The starting design is an antibody Fv, with a heavy chain (HC) and a light chain (LC), modelled against an NFACT RNA-binding domain-containing protein from Chlorovirus, possibly a single domain of it. Every structure and binding outcome here is a prediction, with no measurement behind it.

Target: MNMKFFEHNGFSVVAGTNARENDVLTMSSRTGDLWFHASGVPGSHVIVKSAANVDTDTVKFAAGIAAKMSKAPAGAVSVDYTDVSNVEKRKFSKAGEVFLLEFQTVYCRK

Starting design: VH: QVQLQQSDAELVKPGASVKISCKASGYTFIRYSMHWAKQKPEQGLEWIGYINPLDGETKYNEKFKGKATLTADKSSSTAYMQLNSLTSEDSAVYFCKRNNTRHWGQGTTLTVSS VL: DIQMTQSPASLSVSVGETVTITCRASENIQNRLAWYQQKQGKSPQLLVYAAGVLADGVPSRFSGSGSGTQYSLKINSLQSEDFGSYYCQHYFNVPFTFGGGTRLEIK

A model of the two together, with the target as the first chain:
Amino acid sequence: MNMKFFEHNGFSVVAGTNARENDVLTMSSRTGDLWFHASGVPGSHVIVKSAANVDTDTVKFAAGIAAKMSKAPAGAVSVDYTDVSNVEKRKFSKAGEVFLLEFQTVYCRK
Amino acid sequence: QVQLQQSDAELVKPGASVKISCKASGYTFIRYSMHWAKQKPEQGLEWIGYINPLDGETKYNEKFKGKATLTADKSSSTAYMQLNSLTSEDSAVYFCKRNNTRHWGQGTTLTVSS
Amino acid sequence: DIQMTQSPASLSVSVGETVTITCRASENIQNRLAWYQQKQGKSPQLLVYAAGVLADGVPSRFSGSGSGTQYSLKINSLQSEDFGSYYCQHYFNVPFTFGGGTRLEIK
């Protein structure tokens, strides 16, 4: 595993670097962790661990990682985020493929 | 256990303002956006907008800019929608809902009597 | 804004029949589509999200399908408790518009 690790404002942030790492990271995360991914394009899953009391700067930081580690073009990038409990892996899903029950969107620049 | 409890029905005169509340419980309020929708008795649903309670960011359907103002109070886990300059066209049931897909409030009926 | 054209507007059917409701989006919405059921006097209830994923607790006789601009909700072997109104909604970009609704009546 070659996941990327970050720390911001006391929160641990982890990003997968390929579809298998994304699955491992997302499926091993727990309720209260925040999940981030660039909307509608291939990219890293980014997790803020134990994020119940997350602040706006940490949300922007993690979204920025998701945008940078995505296939989105340079410029404005939409990033979806949600509690990992809202991220569902369905039977017969491809590696890295998940479905979001509900989510919020934040806009970043790449 | 997620519950969105909306304020009681309102009967108001044209030109007035009203503030509808949506009190959230059973989840971490700042982790989810609050959306609002309008439903007229003989018509379908219209999406009004959302507020992100974490930072107060709002997005509106252009149709409702100037009509609706969305706010949130973190300390009481309550979202608010204020509707201004009311006309009979504003008579409807208004719903809050958590994020874009799931939990809905019970609805608040607004009647604007000419 | 993305327009959602839902059809039919109403439908009268018997218990046991199969029903299909459609929504056409004016633009590609990348499967960011939900289906709701609403009983008279009640809040909408989520049936399907992400175009084809059944929400928890929803009977398997409901299914969603489609991609791009064309989406469908199918109800196999209709039950008496399925009457009411049905709405699609996209959540691809703001505004998150609804379809016009389908009123499903028991014949």
């Amino acid at each position: 595993m070659n996941m990327k690790f970050f720390e911001h404002n006391g929160f641990s942030v982890v990003a997968g670097t390929n579809a298998r790492e994304n699955d491992v990271l997302t499926m091993s995360s727990r309720t209260g962790d925040l999940w981030f991914h660039a909307s509608g394009v291939p990219g890293s899953h980014v997790i803020v661990k134990s994020a119940a009391n997350v602040d706006t700067d940490t949300v922007k930081f993690a979204a920025g990682i998701a945008a940078k580690m995505s296939k989105a073009p340079a410029g404005a990038v939409s990033v979806d985020y949600t509690d990992v409990s809202n991220v569902e892996k369905r039977k017969f899903s491809k590696a890295g493929e998940v479905f979001l029950l509900e989510f919020q969107t934040v806009y970043c620049r790449k | 256990q997620v519950q969105l409890q909306q304020s009681d029905a309102e009967l108001v005169k044209p030109g007035a303002s009203v503030k509808i509340s949506c009190k959230a419980s059973g989840y971490t309020f700042i982790r989810y956006s609050m959306h609002w929708a309008k439903q007229k008795p003989e018509q379908g649903l219209e999406w009004i907008g959302y507020i992100n309670p974490l930072d107060g960011e709002t997005k509106y359907n252009e149709k409702f800019k100037g009509k609706a103002t969305l706010t949130a109070d973190k300390s009481s886990s309550t979202a608010y929608m204020q509707l201004n300059s009311l006309t009979s066209e504003d008579s409807a049931v208004y719903f809050c809902k958590r994020n874009n897909t799931r939990h809905w409030g019970q609805g608040t009926t607004l009647t604007v009597s000419s | 804004d993305i327009q959602m054209t839902q059809s039919p507007a109403s439908l009268s059917v018997s218990v046991g029949e199969t029903v299909t409701i459609t929504c056409r989006a004016s633009e590609n919405i990348q499967n960011r589509l939900a289906w709701y059921q609403q009983k008279q006097g009640k809040s909408p209830q989520l049936l399907v999200y992400a175009a084809g994923v059944l929400a928890d607790g929803v009977p398997s006789r409901f299914s969603g399908s489609g991609s791009g601009t064309q989406y469908s909700l199918k109800i196999n072997s209709l039950q008496s408790e399925d009457f009411g109104s049905y709405y699609c909604q996209h959540y691809f970009n703001v505004p998150f518009t609804f379809g016009g609704g389908t009123r499903l009546e028991i014949k």

Numbering runs sequentially along each chain, not by an antibody scheme, and residues without HC or LC belong to the target. The HC CDR3 meets a target loop at Leu101 and Glu102, while the LC packs against Phe99 through Phe103 and forms a salt bridge to Asp80. The HC CDR1 reaches Leu34, Asp83 and Gln104.

## Trial 1

The HC arginine 31 to phenylalanine variant's affinity is estimated to be close to that of the starting design. In CDR1, the arginine packs on Leu34, hydrogen-bonds to the Ala51 backbone and pairs with Asp83. The ring instead lies against Gly32, Leu34, Ala51, Ala52 and Asp83, and its backbone bonds to Gln104. Broader packing seems to offset the lost salt bridge. The swap is not kept.

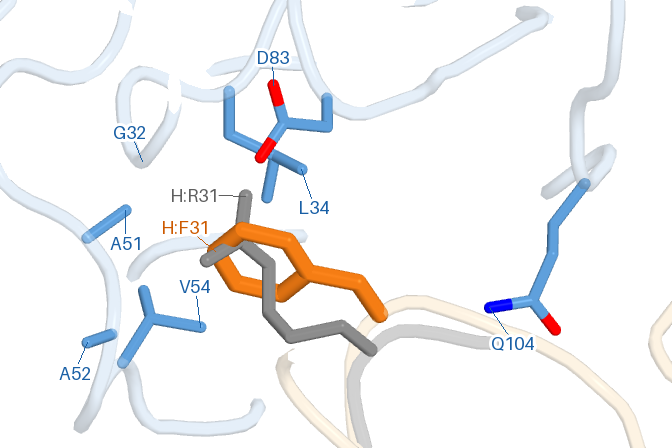
HC arginine 31 to phenylalanine near Leu34, Ala51 and Asp83, with the old side chain gray, the new one orange and target residues blue. Here and below, any dashes link polar atoms that lie close in one sampled model; some don't hold up in repeat predictions, and the text doesn't count them.

## Trial 2

Looking at HC asparagine 52 to aspartate, leucine 54 to tyrosine and arginine 102 to tyrosine, with LC tyrosine 91 to leucine, the predicted binding verdict is strongly unfavorable. No reliable pose emerges. The swaps disturb a hydrogen bond to Tyr81, a salt bridge to Glu102 and packing on Phe103, but none can be singled out.

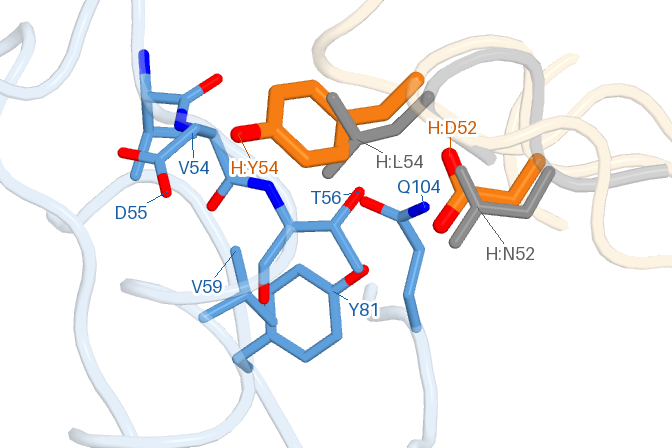
HC leucine 54 to tyrosine and asparagine 52 to aspartate, laid onto the earlier pose near Val54, Asp55 and Tyr81.

## Trial 3

Grafting HC arginine 98 to lysine and asparagine 100 to tryptophan, with LC glutamine 30 to phenylalanine and tyrosine 91 to phenylalanine, onto the running best is predicted to loosen its grip greatly. The model cannot place this variant with confidence. Lysine keeps the charge that pairs with Glu102, but large rings replace two polar residues that only graze the target, so crowding is one possible cause.

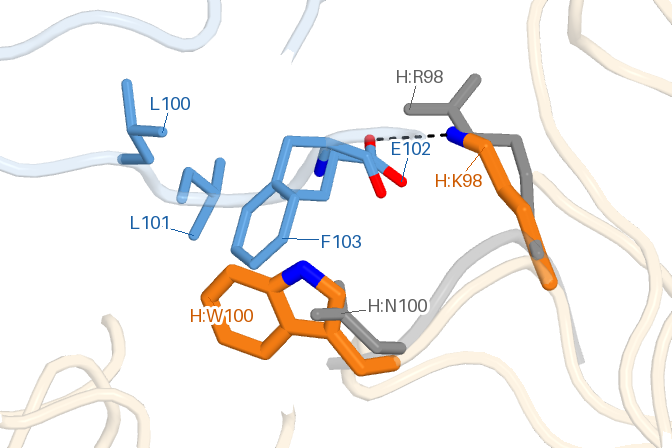
HC asparagine 100 to tryptophan and arginine 98 to lysine beside Glu102 and Phe103.

## Trial 4

The HC arginine 31 to asparagine variant's affinity is estimated to be far lower than that of the running best. Its pose is uncertain. Short, polar and uncharged, asparagine probably offers neither arginine's salt bridge to Asp83 nor phenylalanine's packing around Leu34.

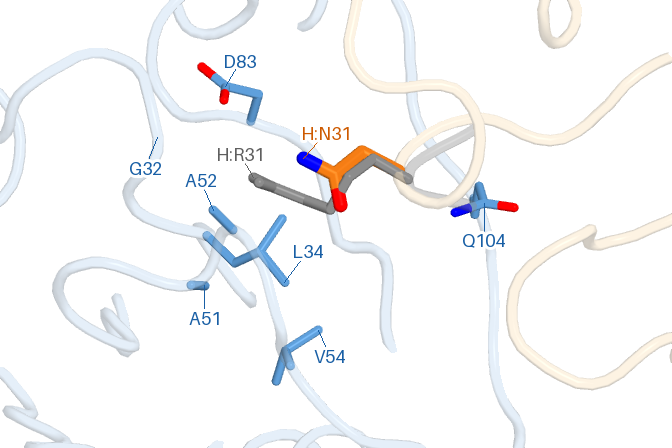
HC arginine 31 to asparagine near Leu34, Ala51 and Asp83.

## Trial 5

For HC tyrosine 32 to arginine and arginine 98 to aspartate, with LC valine 53 to leucine and tyrosine 91 to tryptophan, the computed verdict is strongly unfavorable. Again there is no dependable pose. Removing the ring against Glu102 and turning that residue's salt-bridge partner into an acid could both hurt, as could extra LC bulk near Phe99 and Phe103.

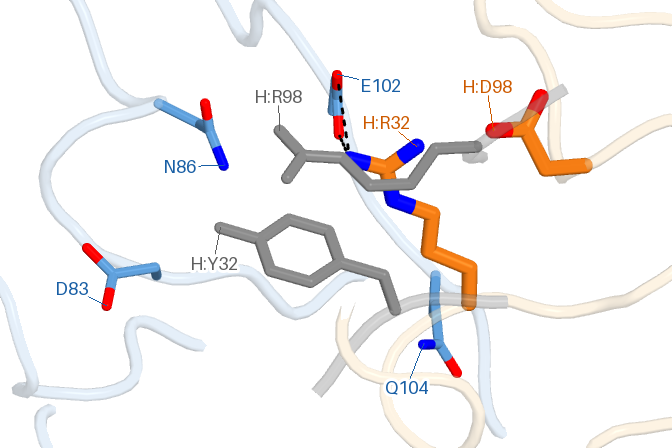
HC tyrosine 32 to arginine and arginine 98 to aspartate near Asn86 and Glu102.

## Trial 6

Grafting LC alanine 55 to tyrosine onto the running best is predicted to improve its grip greatly. In CDR2, alanine makes no lasting contact, whereas tyrosine packs on Leu101. HC Asn100 also gains packing and a hydrogen bond to the backbone at Phe103. Covering the hydrophobic leucine plausibly steadies the interface along this loop. The variant becomes the running best.

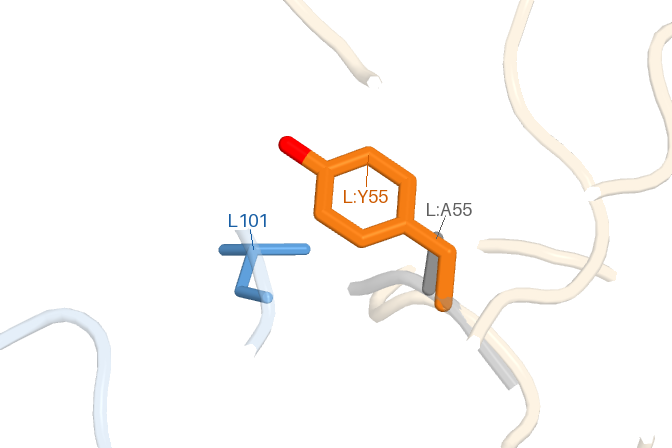
LC alanine 55 to tyrosine beside Leu101.

## Trial 7

The variant combining HC serine 33 to asparagine and LC tyrosine 91 to phenylalanine has an estimated affinity higher than that of the running best. Asparagine bonds to and packs on Gln104 just as serine does. The LC ring eases away from Phe103, while LC Ala50 gains packing on Phe99. These changes do not clearly explain the gain. Both swaps carry forward.

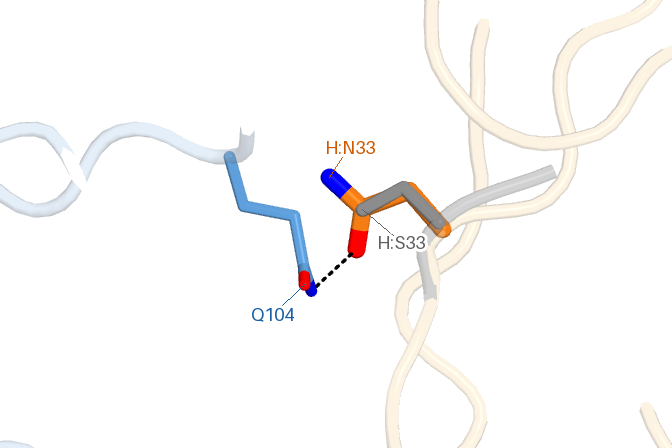
HC serine 33 to asparagine beside Gln104.

## Trial 8

Looking at HC tyrosine 32 to aspartate, the predicted verdict is strongly unfavorable. The ring's packing on Glu102 disappears, and aspartate only brushes Gln104. HC Arg98 loses its salt bridge and HC Asn100 its packing on Phe103, despite new CDR3 hydrogen bonds to Glu102. The ring probably supports this cluster, and an acid near Glu102 may add repulsion.

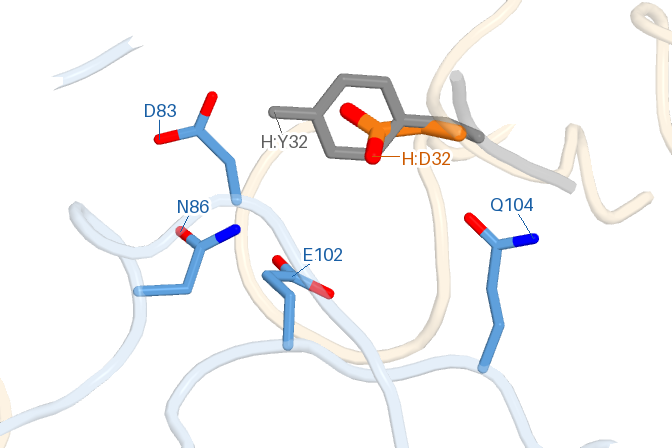
HC tyrosine 32 to aspartate near Asn86, Glu102 and Gln104.

## Trial 9

Grafting HC arginine 102 to alanine onto the running best loosens its modelled grip. This CDR3 arginine hydrogen-bonds to Asn86, packs on Leu101 and forms a salt bridge with Glu102. Alanine keeps none of these, suggesting that both length and charge matter.

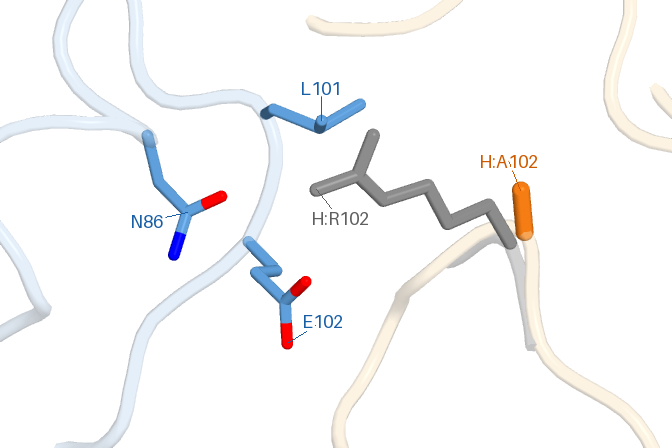
HC arginine 102 to alanine near Asn86, Leu101 and Glu102.

## Trial 10

The HC asparagine 99 to glycine variant's affinity is estimated to be close to that of the running best. Asparagine's hydrogen bond and packing on Glu102 go, as does the HC Arg98 salt bridge. In apparent compensation, the backbones of HC Asn100 and HC Thr101 bond to Glu102, and HC Tyr32 bonds to Asn86. The running best stays.

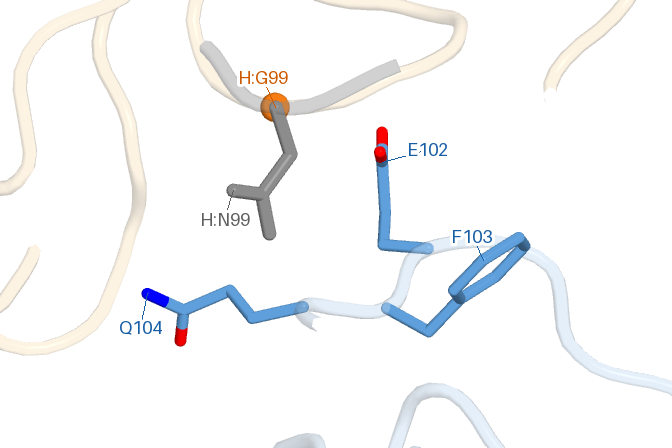
HC asparagine 99 to glycine beside Glu102 and Phe103.

## Trial 11

For HC arginine 31 to leucine and asparagine 99 to glycine, with LC asparagine 31 to glycine and tyrosine 55 to alanine, the computed verdict is unfavorable. Leucine packs on Leu34 but cannot pair with Asp83, and HC Arg102 loses its bonds to Asn86 and Glu102. Alanine gives up the Leu101 contact, a likely contributor given trial 6.

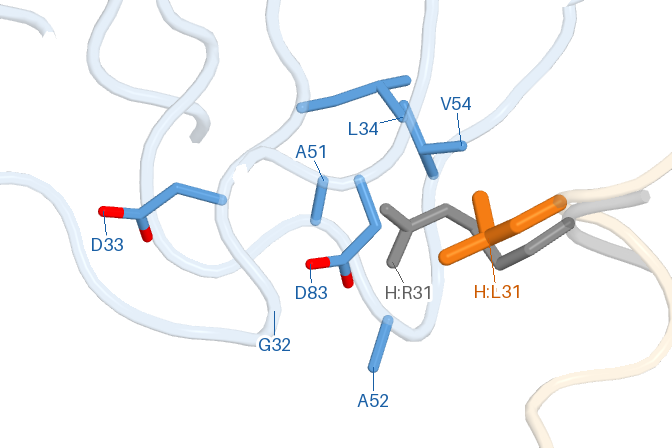
HC arginine 31 to leucine near Leu34, Ala51 and Asp83.

## Trial 12

Grafting HC threonine 28 to isoleucine, arginine 31 to phenylalanine and asparagine 99 to glycine, with LC phenylalanine 92 to glutamate, onto the running best is predicted to improve its grip. Isoleucine packs on Ala52, which threonine only grazes, and the new ring spreads across the patch around Leu34. With glycine, the CDR3 backbone again bonds to Glu102. LC position 92 makes no lasting contact either way. The swaps at HC 31 and 99 were each neutral alone, on earlier designs, and no single swap can be credited. All four carry forward.

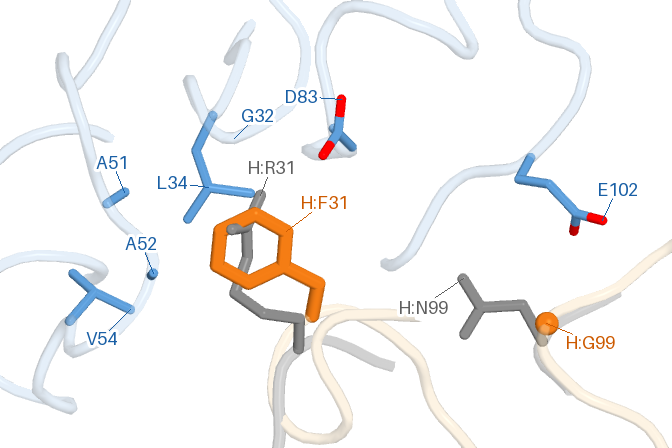
HC arginine 31 to phenylalanine and asparagine 99 to glycine near Leu34, Ala52 and Glu102.

## Trial 13

With HC asparagine 52 to serine, glycine 99 to arginine and threonine 101 to arginine, plus LC tyrosine 55 to tryptophan, affinity is estimated to be far lower than that of the running best. The pose shifts. HC Arg99 packs on Glu102, but threonine's hydrogen bonds to Leu101 and Glu102 vanish, and tryptophan misses Leu101. Added positive charge apparently cannot replace a close fit.

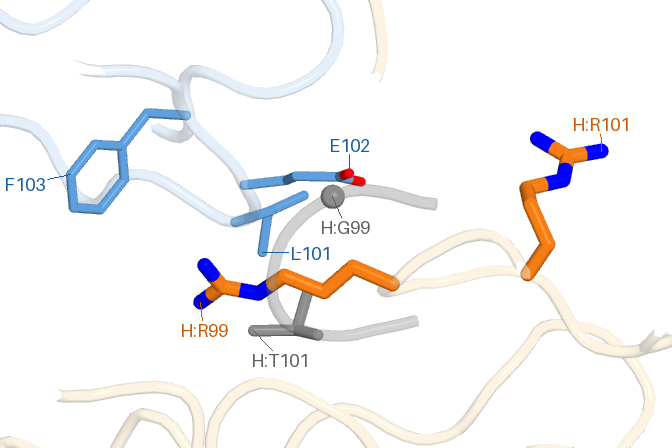
HC glycine 99 to arginine and threonine 101 to arginine near Leu101 and Glu102.

## Trial 14

Looking at HC aspartate 55 to asparagine, arginine 98 to phenylalanine and arginine 102 to glycine, with LC tyrosine 55 to histidine, the predicted verdict is unfavorable. Glycine abandons Asn86, Leu101 and Glu102, echoing trial 9, and histidine fails to hold Leu101. New hydrogen bonds to Gln104 seem insufficient to compensate.

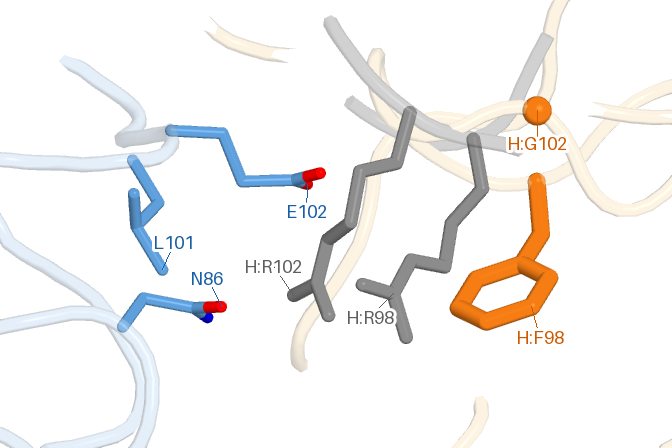
HC arginine 102 to glycine and arginine 98 to phenylalanine near Asn86, Leu101 and Glu102.

## Trial 15

Grafting HC isoleucine 28 to valine, phenylalanine 31 to tyrosine and threonine 101 to arginine, with LC leucine 54 to tyrosine, onto the running best greatly loosens its modelled grip. Valine still packs on Ala52, and HC Tyr31 adds hydrogen bonds to the Gly32, Ala51 and Ala52 backbones. But arginine trades threonine's hydrogen bonds for mere packing on Glu102, and HC Asn100 lets go of Phe103. Shared with trial 13, the threonine swap is a suspect, though never isolated.

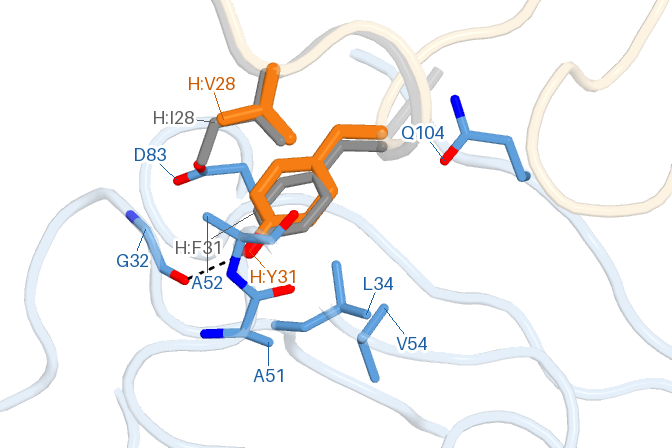
HC phenylalanine 31 to tyrosine and isoleucine 28 to valine near Gly32, Ala51 and Ala52.

## Trial 16

The variant with HC phenylalanine 31 to arginine and LC tyrosine 55 to arginine has an estimated affinity lower than that of the running best. The Asp83 salt bridge returns, but the LC contact from position 55 to Leu101 disappears, and HC Thr101 stops bonding to Glu102. Since the two HC residues performed alike in trial 1, the LC swap is the likelier cause.

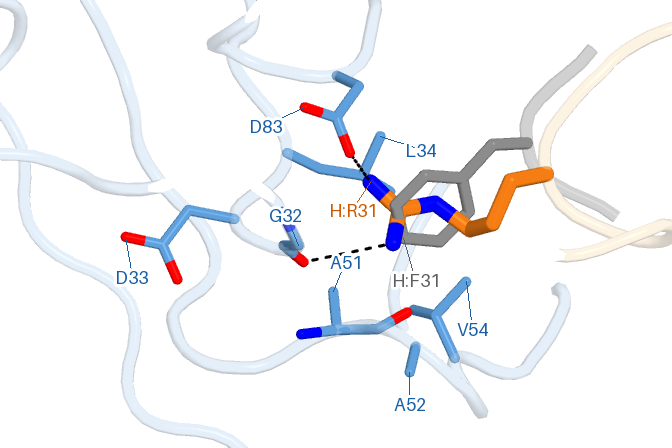
HC phenylalanine 31 to arginine near Leu34, Ala51 and Asp83.

## Trial 17

For HC aspartate 55 to valine, the computed verdict is unfavorable. In CDR2, valine packs on Thr56, which aspartate only skims, and HC Leu54 gains packing on Val54. These added contacts do not explain the decline.

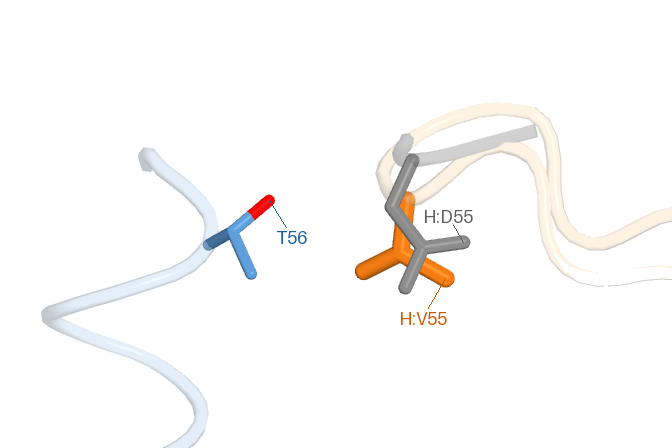
HC aspartate 55 to valine beside Thr56.

## What the target wants

The overall best comes from trial 12, with a confidently modelled interface and predicted binding far stronger than the start's. It carries HC Ile28, Phe31, Asn33 and Gly99, and LC Tyr55, Phe91 and Glu92.

Final design: VH: QVQLQQSDAELVKPGASVKISCKASGYIFIFYNMHWAKQKPEQGLEWIGYINPLDGETKYNEKFKGKATLTADKSSSTAYMQLNSLTSEDSAVYFCKRGNTRHWGQGTTLTVSS VL: DIQMTQSPASLSVSVGETVTITCRASENIQNRLAWYQQKQGKSPQLLVYAAGVLYDGVPSRFSGSGSGTQYSLKINSLQSEDFGSYYCQHFENVPFTFGGGTRLEIK

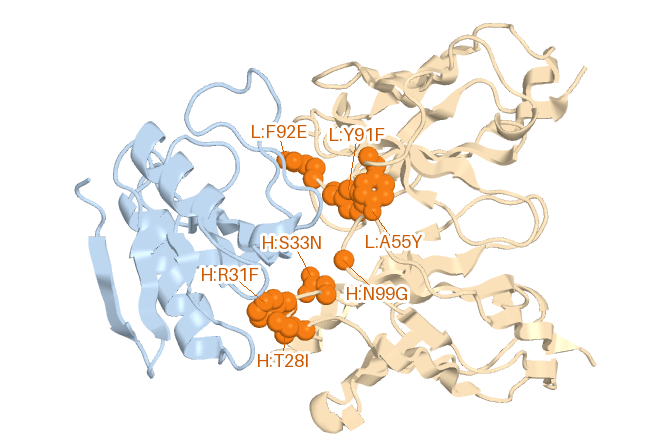
The final complex, with the target pale blue, the binder pale orange and side chains that differ from the start as orange spheres.

The predictions favor a close fit along the target loop from Phe99 to Phe103. Leu101 is best covered by tyrosine at LC 55, where alanine, histidine, tryptophan and arginine all miss it. Glu102 suits an aromatic ring at HC 32, arginine at HC 102 and hydrogen bonds from HC Asn100 and HC Thr101. LC Arg32, Tyr49 and Val53 hold the flanks, though none was varied alone. Around Leu34, HC 31 accepts either phenylalanine's packing or arginine's salt bridge.

The predictions discourage asparagine at HC 31, aspartate at HC 32, valine at HC 55, a truncated HC 102 and, less certainly, arginine at HC 101. LC Asp56 remains near the like-charged Glu88, a possible weakness that is untested.